The target is a PUM-HD domain-containing protein from Aegilops tauschii subsp. strangulata.

Target sequence: KRKPNYNLEKELAVLWEKMRCRDVNKENRSKLVTEALRKMDGKYFEIAGSHVTARVLQTCVKWCSQPERDAVFVALQPHLLHLSRKKYAVFLVKKLIKLATKKQLALFISSLHGHVASLLRHTIGAAG

Starting nanobody (VHH), numbered sequentially rather than by an antibody scheme: QVQLVESGGGLVQVGGSLRLSCVVSGSDISDYDMGWYRQAPGKRREMVADISDEGMPFYAGSVKGRFTISRDNAKKTSYLQMNNVKPEDTGVYYCRLFSDTSYWGQGTQVTVSS

Here is the predicted structure of the unmutated complex.
Amino acid sequence: KRKPNYNLEKELAVLWEKMRCRDVNKENRSKLVTEALRKMDGKYFEIAGSHVTARVLQTCVKWCSQPERDAVFVALQPHLLHLSRKKYAVFLVKKLIKLATKKQLALFISSLHGHVASLLRHTIGAAG
Amino acid sequence: QVQLVESGGGLVQVGGSLRLSCVVSGSDISDYDMGWYRQAPGKRREMVADISDEGMPFYAGSVKGRFTISRDNAKKTSYLQMNNVKPEDTGVYYCRLFSDTSYWGQGTQVTVSS
């Protein structure tokens, strides 16, 4: 009775731990990020709400290239409102807003219709 | 330079509570993950809790449900609320800031007594 993405989540957790090892250099970290994103390609929405995947994605979008970040944005943009209401995925939405280009931010504002202030209060007010 | 200073450690009875604080100077923390680690005598340093720059917590299985990590970016501080402590929680607790390099605090001793 394993969840549909159990093995993927285990693999992602391993990559995430490697990305954070004290002795990983920037180049190797970038390779680990690219590998994690590749494993999630085509599945971002299905898995973005899990505890593990939401955290791994936040780490990846922070350290990935701009084209990689844009791909994540494109995959998740139609689902941003839904994801913003989820226990773990809301943090990924906040990260995407923080890293958004001006054009992407306009799309976020449109997609989140009236909820941007709530998300900003969550981010700004001392994590509360 | 960047410094991390932990405080709030001490003696606590089994089942009791303790709140640790980590104040960062010399850097903002808003763009960085922060973590709490611990080391018991004769054991390796292990992750206890971690909190993303956006505020998402992550816990080791051994402390989930008992400990709560939080952060206050305006005060450049991370907190670890330790509830229902057990003897195996005894150790030196270290704060970590995940910038382009990792910075560590000096540690604060937590001792759980029966």
């Amino acid at each position: 009775k394993r969840k549909p993405n159990y093995n993927l989540e285990k693999e992602l957790a391993v990559l995430w731990e490697k990305m954070r090892c004290r002795d990983v250099n920037k180049e190797n970290r970038s390779k680990l990020v690219t590998e994690a994103l590749r494993k999630m390609d085509g599945k971002y929405f299905e898995i973005a709400g899990s505890h593990v995947t939401a955290r791994v994605l936040q780490t990846c979008v922070k350290w990935c290239s701009q084209p990689e970040r844009d791909a994540v944005f494109v995959a998740l943009q139609p689902h941003l409102l839904h994801l913003s209401r989820k226990k773990y995925a809301v943090f990924l939405v906040k990260k995407l807003i923080k890293l958004a280009t001006k054009k992407q931010l306009a799309l976020f504002i449109s997609s989140l219709h009236g909820h941007v202030a709530s998300l900003l209060r969550h981010t700004i007010g001392a994590a509360g | 330079q960047v410094q991390l200073v932990e405080s709030g450690g001490g003696l606590v009875q089994v089942g009791g509570s303790l709140r640790l604080s980590c104040v960062v100077s010399g850097s903002d923390i808003s763009d960085y993950d922060m973590g709490w680690y611990r080391q018991a005598p004769g054991k390796r340093r292990e992750m206890v809790a971690d909190i993303s720059d956006e505020g998402m917590p992550f816990y080791a299985g051994s402390v989930k449900g008992r400990f709560t990590i939080s952060r206050d970016n305006a005060k450049k501080t991370s907190y670890l609320q330790m509830n229902n402590v057990k003897p195996e929680d005894t150790g030196v607790y270290y704060c970590r800031l995940f910038s382009d390099t990792s910075y560590w605090g000096q540690g604060t001793q937590v001792t759980v007594s029966s």

All structures and binding effects described here come from computer prediction, not laboratory measurement.

Do p.Asp31Glu in CDR1 and p.Ile51Asp and p.Glu54Lys in CDR2 together leave binding intact? No, they are predicted to impair it severely, and the starting design remains the baseline. The variant cannot be placed reliably on the target. In the baseline, binder Asp31 and Glu54 form salt bridges with target Lys98, and Glu54 also pairs with Lys95. A lysine at 54 would plausibly be repelled there, but any of the three substitutions could contribute.

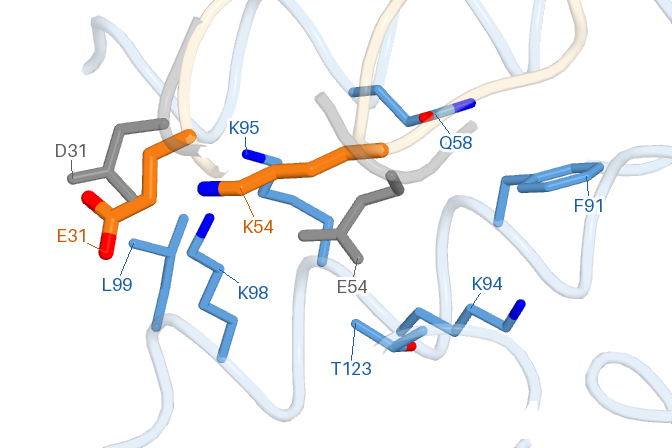
p.Glu54Lys and p.Asp31Glu are laid onto the earlier pose near target Lys94, Lys95 and Lys98, with old side chains gray, new ones orange and target residues blue. These views use one predicted model apiece and draw its polar contacts as dashes; the description keeps to bonds found in a majority of the models.

What consequence does p.Glu54Tyr have for binding? Predicted binding becomes weaker, so the baseline stays. Binder Glu54 lies against target Lys94 and Lys95 and pairs its charge with Lys95 and Lys98. Tyrosine rests against Lys95, Lys98 and Thr123 but forms no salt bridges, which suggests that neutral contact is a poor replacement for negative charge here.

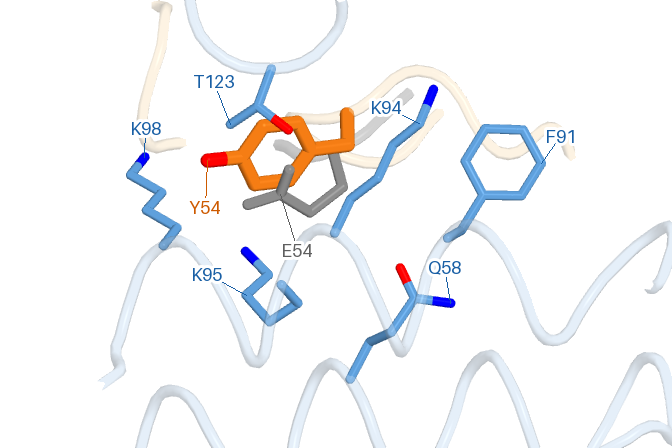
p.Glu54Tyr is shown with target Lys94, Lys95, Lys98 and Thr123.

Does the p.Arg96Phe variant, altered in CDR3, bind more tightly or more loosely than the baseline? Neither; it is predicted to bind about as well and is not kept. Binder Arg96 donates a hydrogen bond to the backbone of target Arg20, whereas phenylalanine only grazes that residue. The bond seems dispensable in this setting.

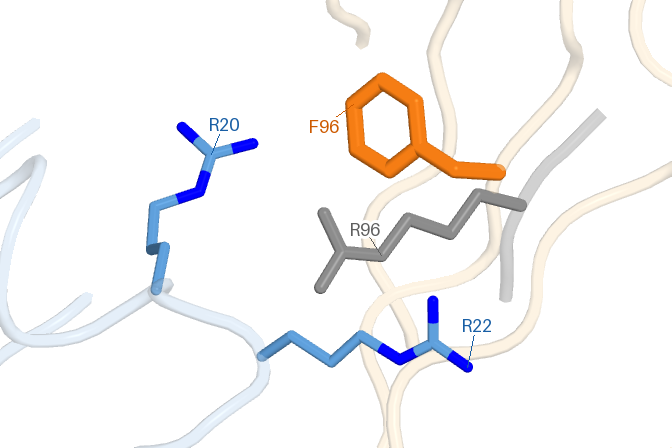
p.Arg96Phe is shown with target Arg20 and Arg22.

What verdict would you give p.Glu54Trp? It is strongly unfavourable; predicted binding drops steeply, and the baseline is unchanged. No dependable bound arrangement emerges. Like tyrosine, tryptophan removes the charge that pairs with target Lys95 and Lys98, and its larger ring may be harder still to accommodate.

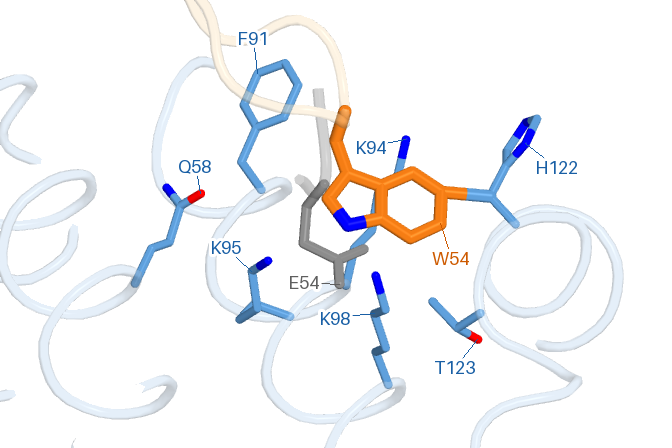
p.Glu54Trp is shown with target Phe91, Lys94, Lys95 and Lys98.

How does p.Met56Gln in CDR2 affect affinity? It has no discernible effect on predicted affinity and is not adopted. Binder Met56 nestles among target His51, Ala54, Arg55, Tyr88 and Phe91. Glutamine keeps the packing with Arg55, Tyr88 and Phe91 and hydrogen-bonds to Gln58 and the backbone of His51, while its own backbone bonds to Arg55. Elsewhere, binder Asp53 loses its salt bridge to target Lys98. Gains and losses appear to balance, and the site evidently accepts a polar residue.

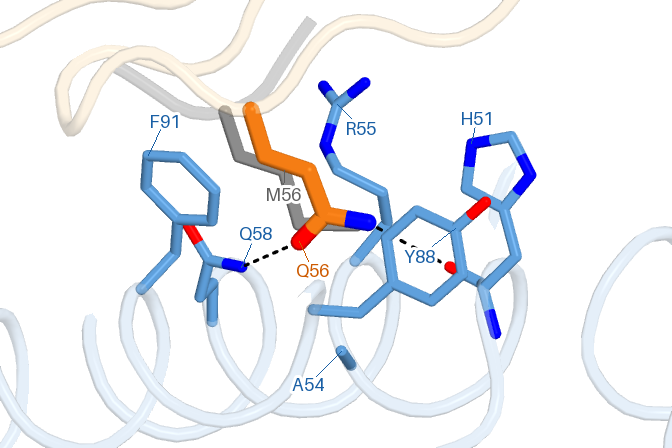
p.Met56Gln is shown with target His51, Arg55, Gln58, Tyr88 and Phe91.

Do p.Tyr32Asp in CDR1 and p.Gly55Tyr and p.Met56Asp in CDR2 leave binding intact? Yes, they improve predicted binding, and all three enter the baseline. Binder Asp32 forms a salt bridge with target Lys62, which the tyrosine only brushed. Tyr55, like the glycine before it, hardly reaches target Phe91. Asp56 gives up methionine's packing with target Ala54 and Tyr88, but hydrogen-bonds to His51 and Gln58 and holds Arg55 through a salt bridge and a backbone hydrogen bond. Binder Asp33 also gains a salt bridge to target Arg20, and Ser102 settles against Arg22. Added negative charge probably suits this basic surface, though no single substitution can be credited.

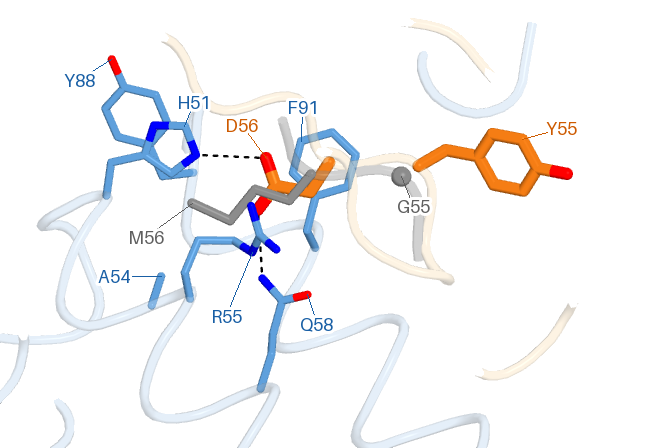
p.Met56Asp and p.Gly55Tyr are shown with target His51, Arg55, Gln58 and Phe91.

What consequence does p.Phe58Leu in CDR2 have for binding? Predicted binding becomes much weaker, and the baseline is retained. Binder Phe58 sits against target His51 and Val52, and with leucine the complex has no trustworthy placement. The smaller side chain may give too little support in this particular design, but there are no new contacts to test that idea against.

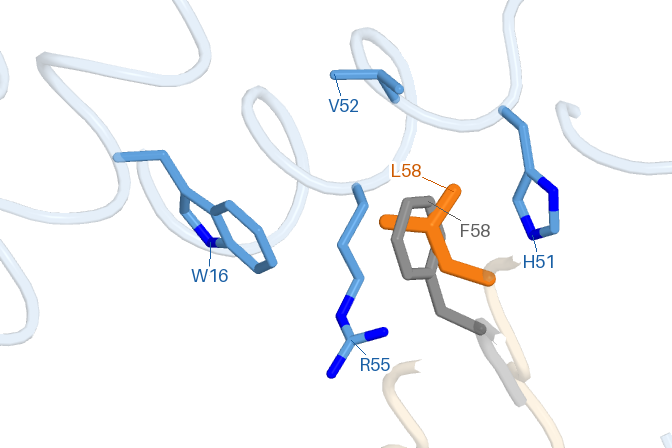
p.Phe58Leu is shown with target Trp16, His51, Val52 and Arg55.

Does the p.Ser52Asn variant, altered in CDR2, bind more tightly or more loosely? It is predicted to bind more tightly and becomes the baseline. Binder Ser52 only skims target Arg55 and Gln58, while asparagine lies against Arg55 and hydrogen-bonds to Gln58. The longer reach of its amide probably explains the gain, which comes even though binder Asp32 loses its salt bridge to target Lys62.

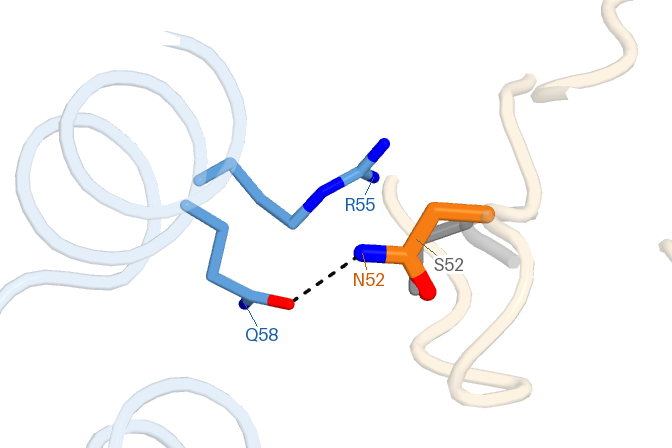
p.Ser52Asn is shown with target Arg55 and Gln58.

What verdict would you give p.Glu54Asp? It is unfavourable; predicted binding goes down, so glutamate stays. In this baseline, binder Glu54 lies along target Lys94 and Lys95, bonds to Lys94 through its backbone and pairs with Lys98. Aspartate forms salt bridges with Lys95 and Lys98 but loses the packing and the backbone bond. Charge alone therefore seems insufficient, and glutamate's extra methylene probably matters too.

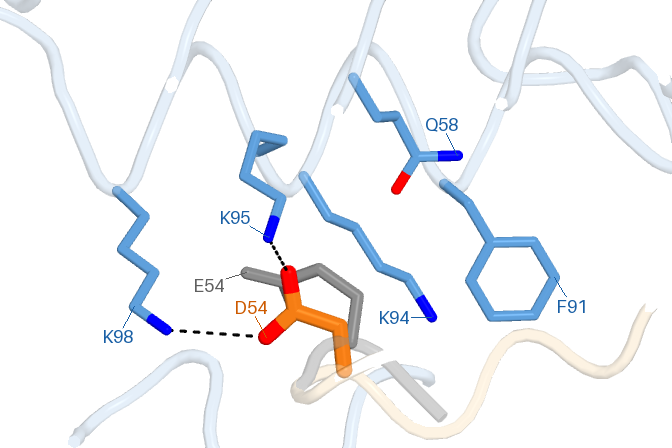
p.Glu54Asp is shown with target Lys94, Lys95 and Lys98.

How does p.Thr101Arg in CDR3 affect affinity? Predicted affinity decreases, and the substitution is dropped. Both side chains make only glancing contact with Arg22, in a target loop, so the contacts do not explain the loss. Repulsion between the arginines is one possibility.

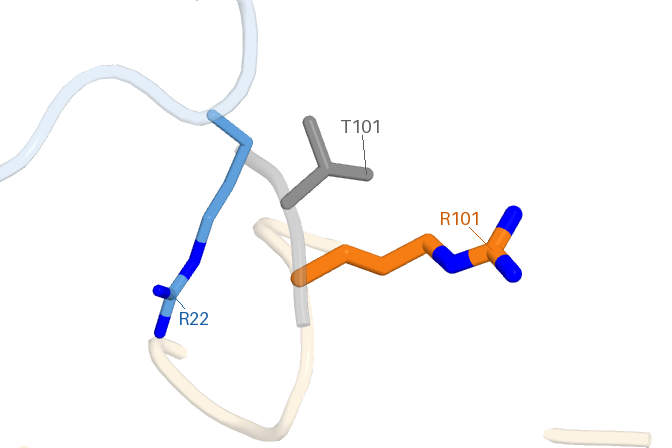
p.Thr101Arg is shown with target Arg22.

Do p.Asp53Tyr and p.Tyr55Leu in CDR2 and p.Ser102Thr in CDR3 leave binding intact? No, they greatly impair predicted binding, and none is kept. Binder Tyr53 packs against target Lys95 and hydrogen-bonds to the backbones of Phe91 and Lys95, but loses aspartate's salt bridges to Lys95 and Lys98. Leu55 finds no lasting partner, and Thr102 gives up serine's packing and backbone bond with target Arg22. Other contacts rearrange, with binder Asp32 regaining target Lys62 and Asp33 losing Arg20. The missing charge at 53 is a plausible cause, but it is not tested alone.

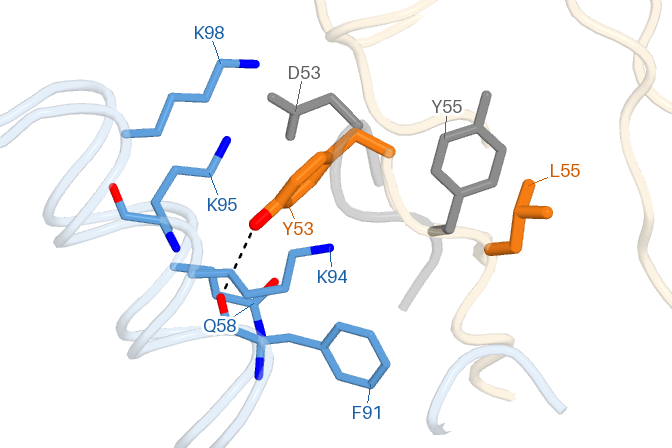
p.Asp53Tyr and p.Tyr55Leu are shown with target Phe91, Lys95 and Lys98.

What consequence does p.Ile51His in CDR2 have for binding? Predicted binding becomes far weaker, so isoleucine stays. Either residue has only marginal contact with target Arg55, yet the whole binder shifts. Binder Asp32 and Ser99 engage target Arg22, while binder Met47, Phe58 and Ser102 lose their packing on target Trp16, Arg55 and Arg22, respectively. Position 51 usually points into a nanobody's core, so histidine may disturb the support beneath CDR2.

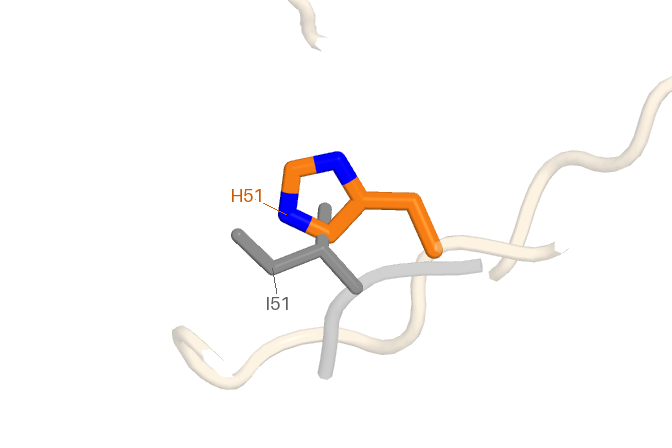
p.Ile51His is shown with no target residue close enough to draw.

Does the p.Ser99Gly variant, altered in CDR3, bind more tightly or more loosely? Neither; predicted binding is about the same, and the baseline keeps serine. Neither residue contacts the target consistently, so removing the side chain presumably costs little.

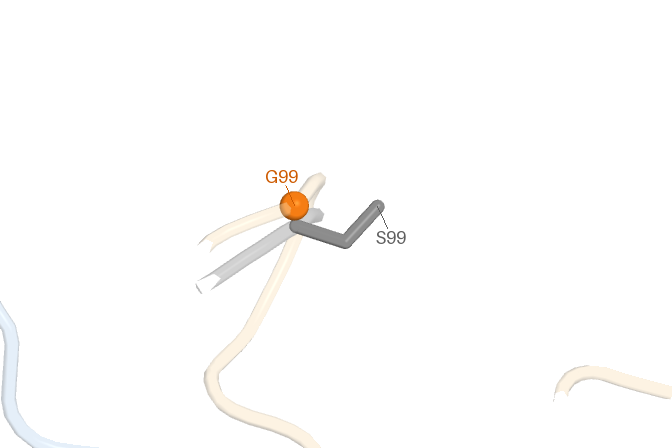
p.Ser99Gly is shown without any target residue in drawing range.

What verdict would you give p.Asp33Thr in CDR1 combined with p.Asp50Gln and p.Asp56Leu in CDR2? The combination is highly unfavourable; predicted binding falls sharply, and the baseline stands. The model finds no convincing way to seat the variant. Binder Asp33 and Asp50 each pair with target Arg20 and Arg55, and Asp56 pairs with Arg55 while bonding to His51 and Gln58. Neutralising them together probably dismantles the electrostatic centre of the interface, though their individual shares are unknown.

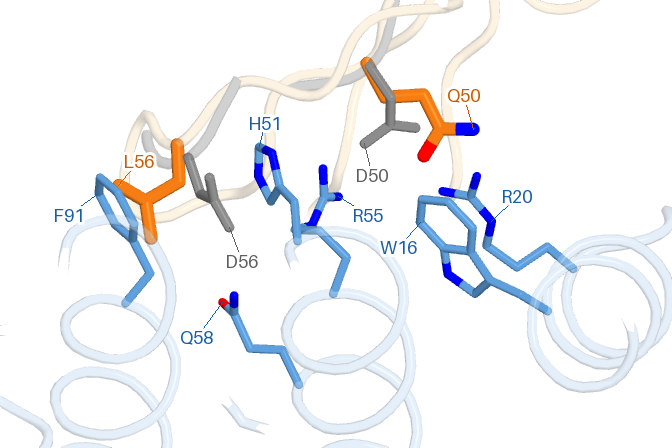
p.Asp56Leu and p.Asp50Gln are laid onto the earlier pose with target Arg20, His51, Arg55 and Gln58.

How does p.Asp50Pro affect affinity? Predicted affinity decreases greatly, and aspartate is retained. Proline touches target Arg20 but cannot replace the salt bridges to Arg20 and Arg55. Binder Asp33 also leaves target Arg55 for Lys62, Asp56 stops packing against Arg55, and framework Arg45 comes close to the like-charged target Arg22. Asp50 appears to organise its neighbours, although proline may also distort the backbone.

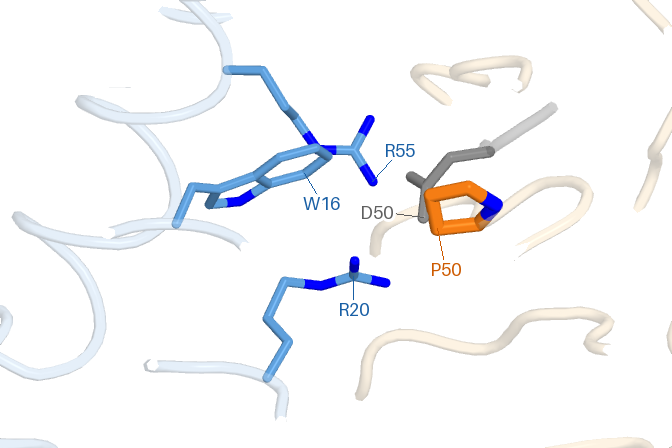
p.Asp50Pro is shown with target Trp16, Arg20 and Arg55.

Does p.Phe58Leu leave binding intact when the baseline carries Asn52? Yes, it improves predicted binding and joins the baseline. Leucine packs against target Trp16, His51, Val52 and Arg55, as phenylalanine does in this background. Binder Asp50 gains a backbone hydrogen bond to target Arg55, while framework Met47 loses contact with Trp16. The same substitution fared far worse with Ser52, the only sequence difference between the two cases. Asn52 may steady CDR2 enough for the smaller residue to fit well, though variability in the predictions could also contribute.

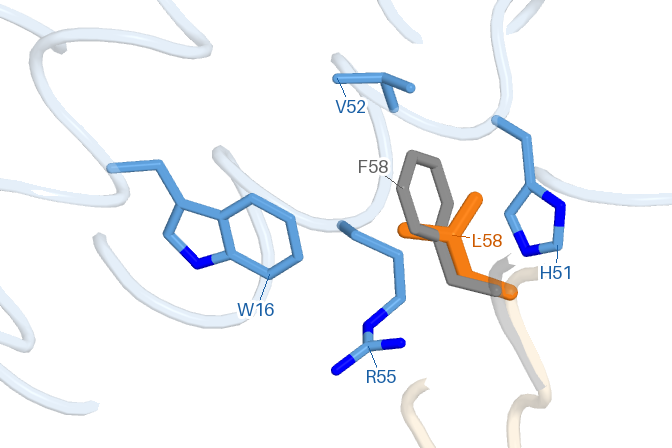
p.Phe58Leu is shown among target Trp16, His51, Val52 and Arg55.

What consequence do p.Ile29Met in CDR1, p.Glu54Asp in CDR2 and p.Ser99Gly in CDR3 have together? Predicted binding becomes weaker, and none is carried forward. Binder position 29 has no persistent target contact before or after. Gly99 gains a backbone hydrogen bond with target Arg22, while Asp54 again pairs with Lys95 and Lys98 but loses glutamate's packing. Binder Asp53 picks up target Lys62, but Asp31 and Asp56 lose their salt bridges to Lys98 and Arg55, respectively. The earlier single substitutions point to Asp54 as the likeliest cause, although Met29 is untested alone.

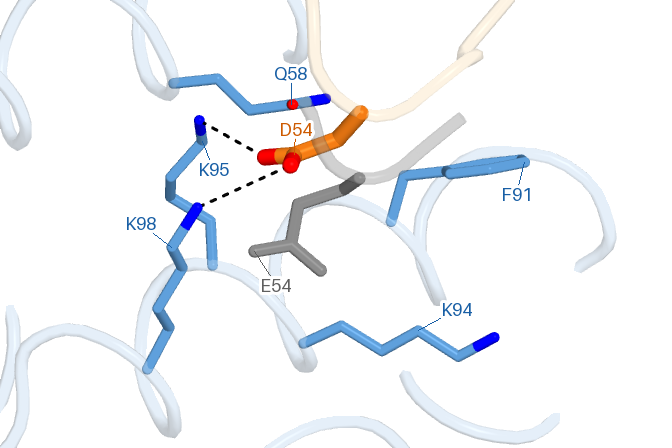
p.Glu54Asp is shown beside target Phe91, Lys94, Lys95 and Lys98.

The best design carries p.Tyr32Asp, p.Ser52Asn, p.Gly55Tyr, p.Met56Asp and p.Phe58Leu. It is predicted to bind far better than the starting nanobody, and its interface is modelled with confidence.

Final sequence: QVQLVESGGGLVQVGGSLRLSCVVSGSDISDDDMGWYRQAPGKRREMVADINDEYDPLYAGSVKGRFTISRDNAKKTSYLQMNNVKPEDTGVYYCRLFSDTSYWGQGTQVTVSS

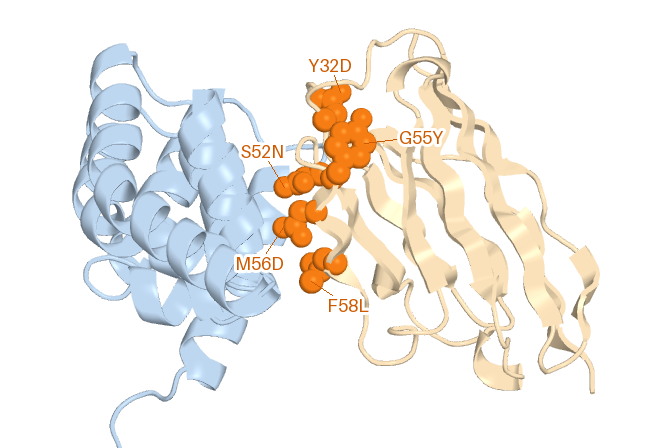
The whole final complex is shown with the target pale blue, the binder pale orange and side chains that differ from the start as orange spheres.

The predictions favor a binder that meets this target's basic, largely helical face with acidic side chains, chiefly from CDR2 and CDR1. Binder Asp33 and Asp50 pair with target Arg20 and Arg55, and Asp56 adds a salt bridge to Arg55 and hydrogen bonds to His51 and Gln58. Binder Asp31, Asp53 and Glu54 serve the target's lysines, all pairing with Lys98. Position 54 does best with glutamate, which offers both charge and the length to lie along Lys94 and Lys95.

Around these charges, the predictions favor asparagine at binder position 52 to reach target Gln58, and a hydrophobic residue at 58 against Trp16, His51 and Val52, with leucine preferred only alongside Asn52. Isoleucine at 51 is worth keeping, probably as structural support. CDR3 meets target Arg20 and Arg22 and tolerates the single substitutions tried at 96 and 99. The changes predicted to be best avoided are stripping the acidic clusters, putting aromatic residues or aspartate at 54, and introducing proline at 50, histidine at 51 or arginine at 101.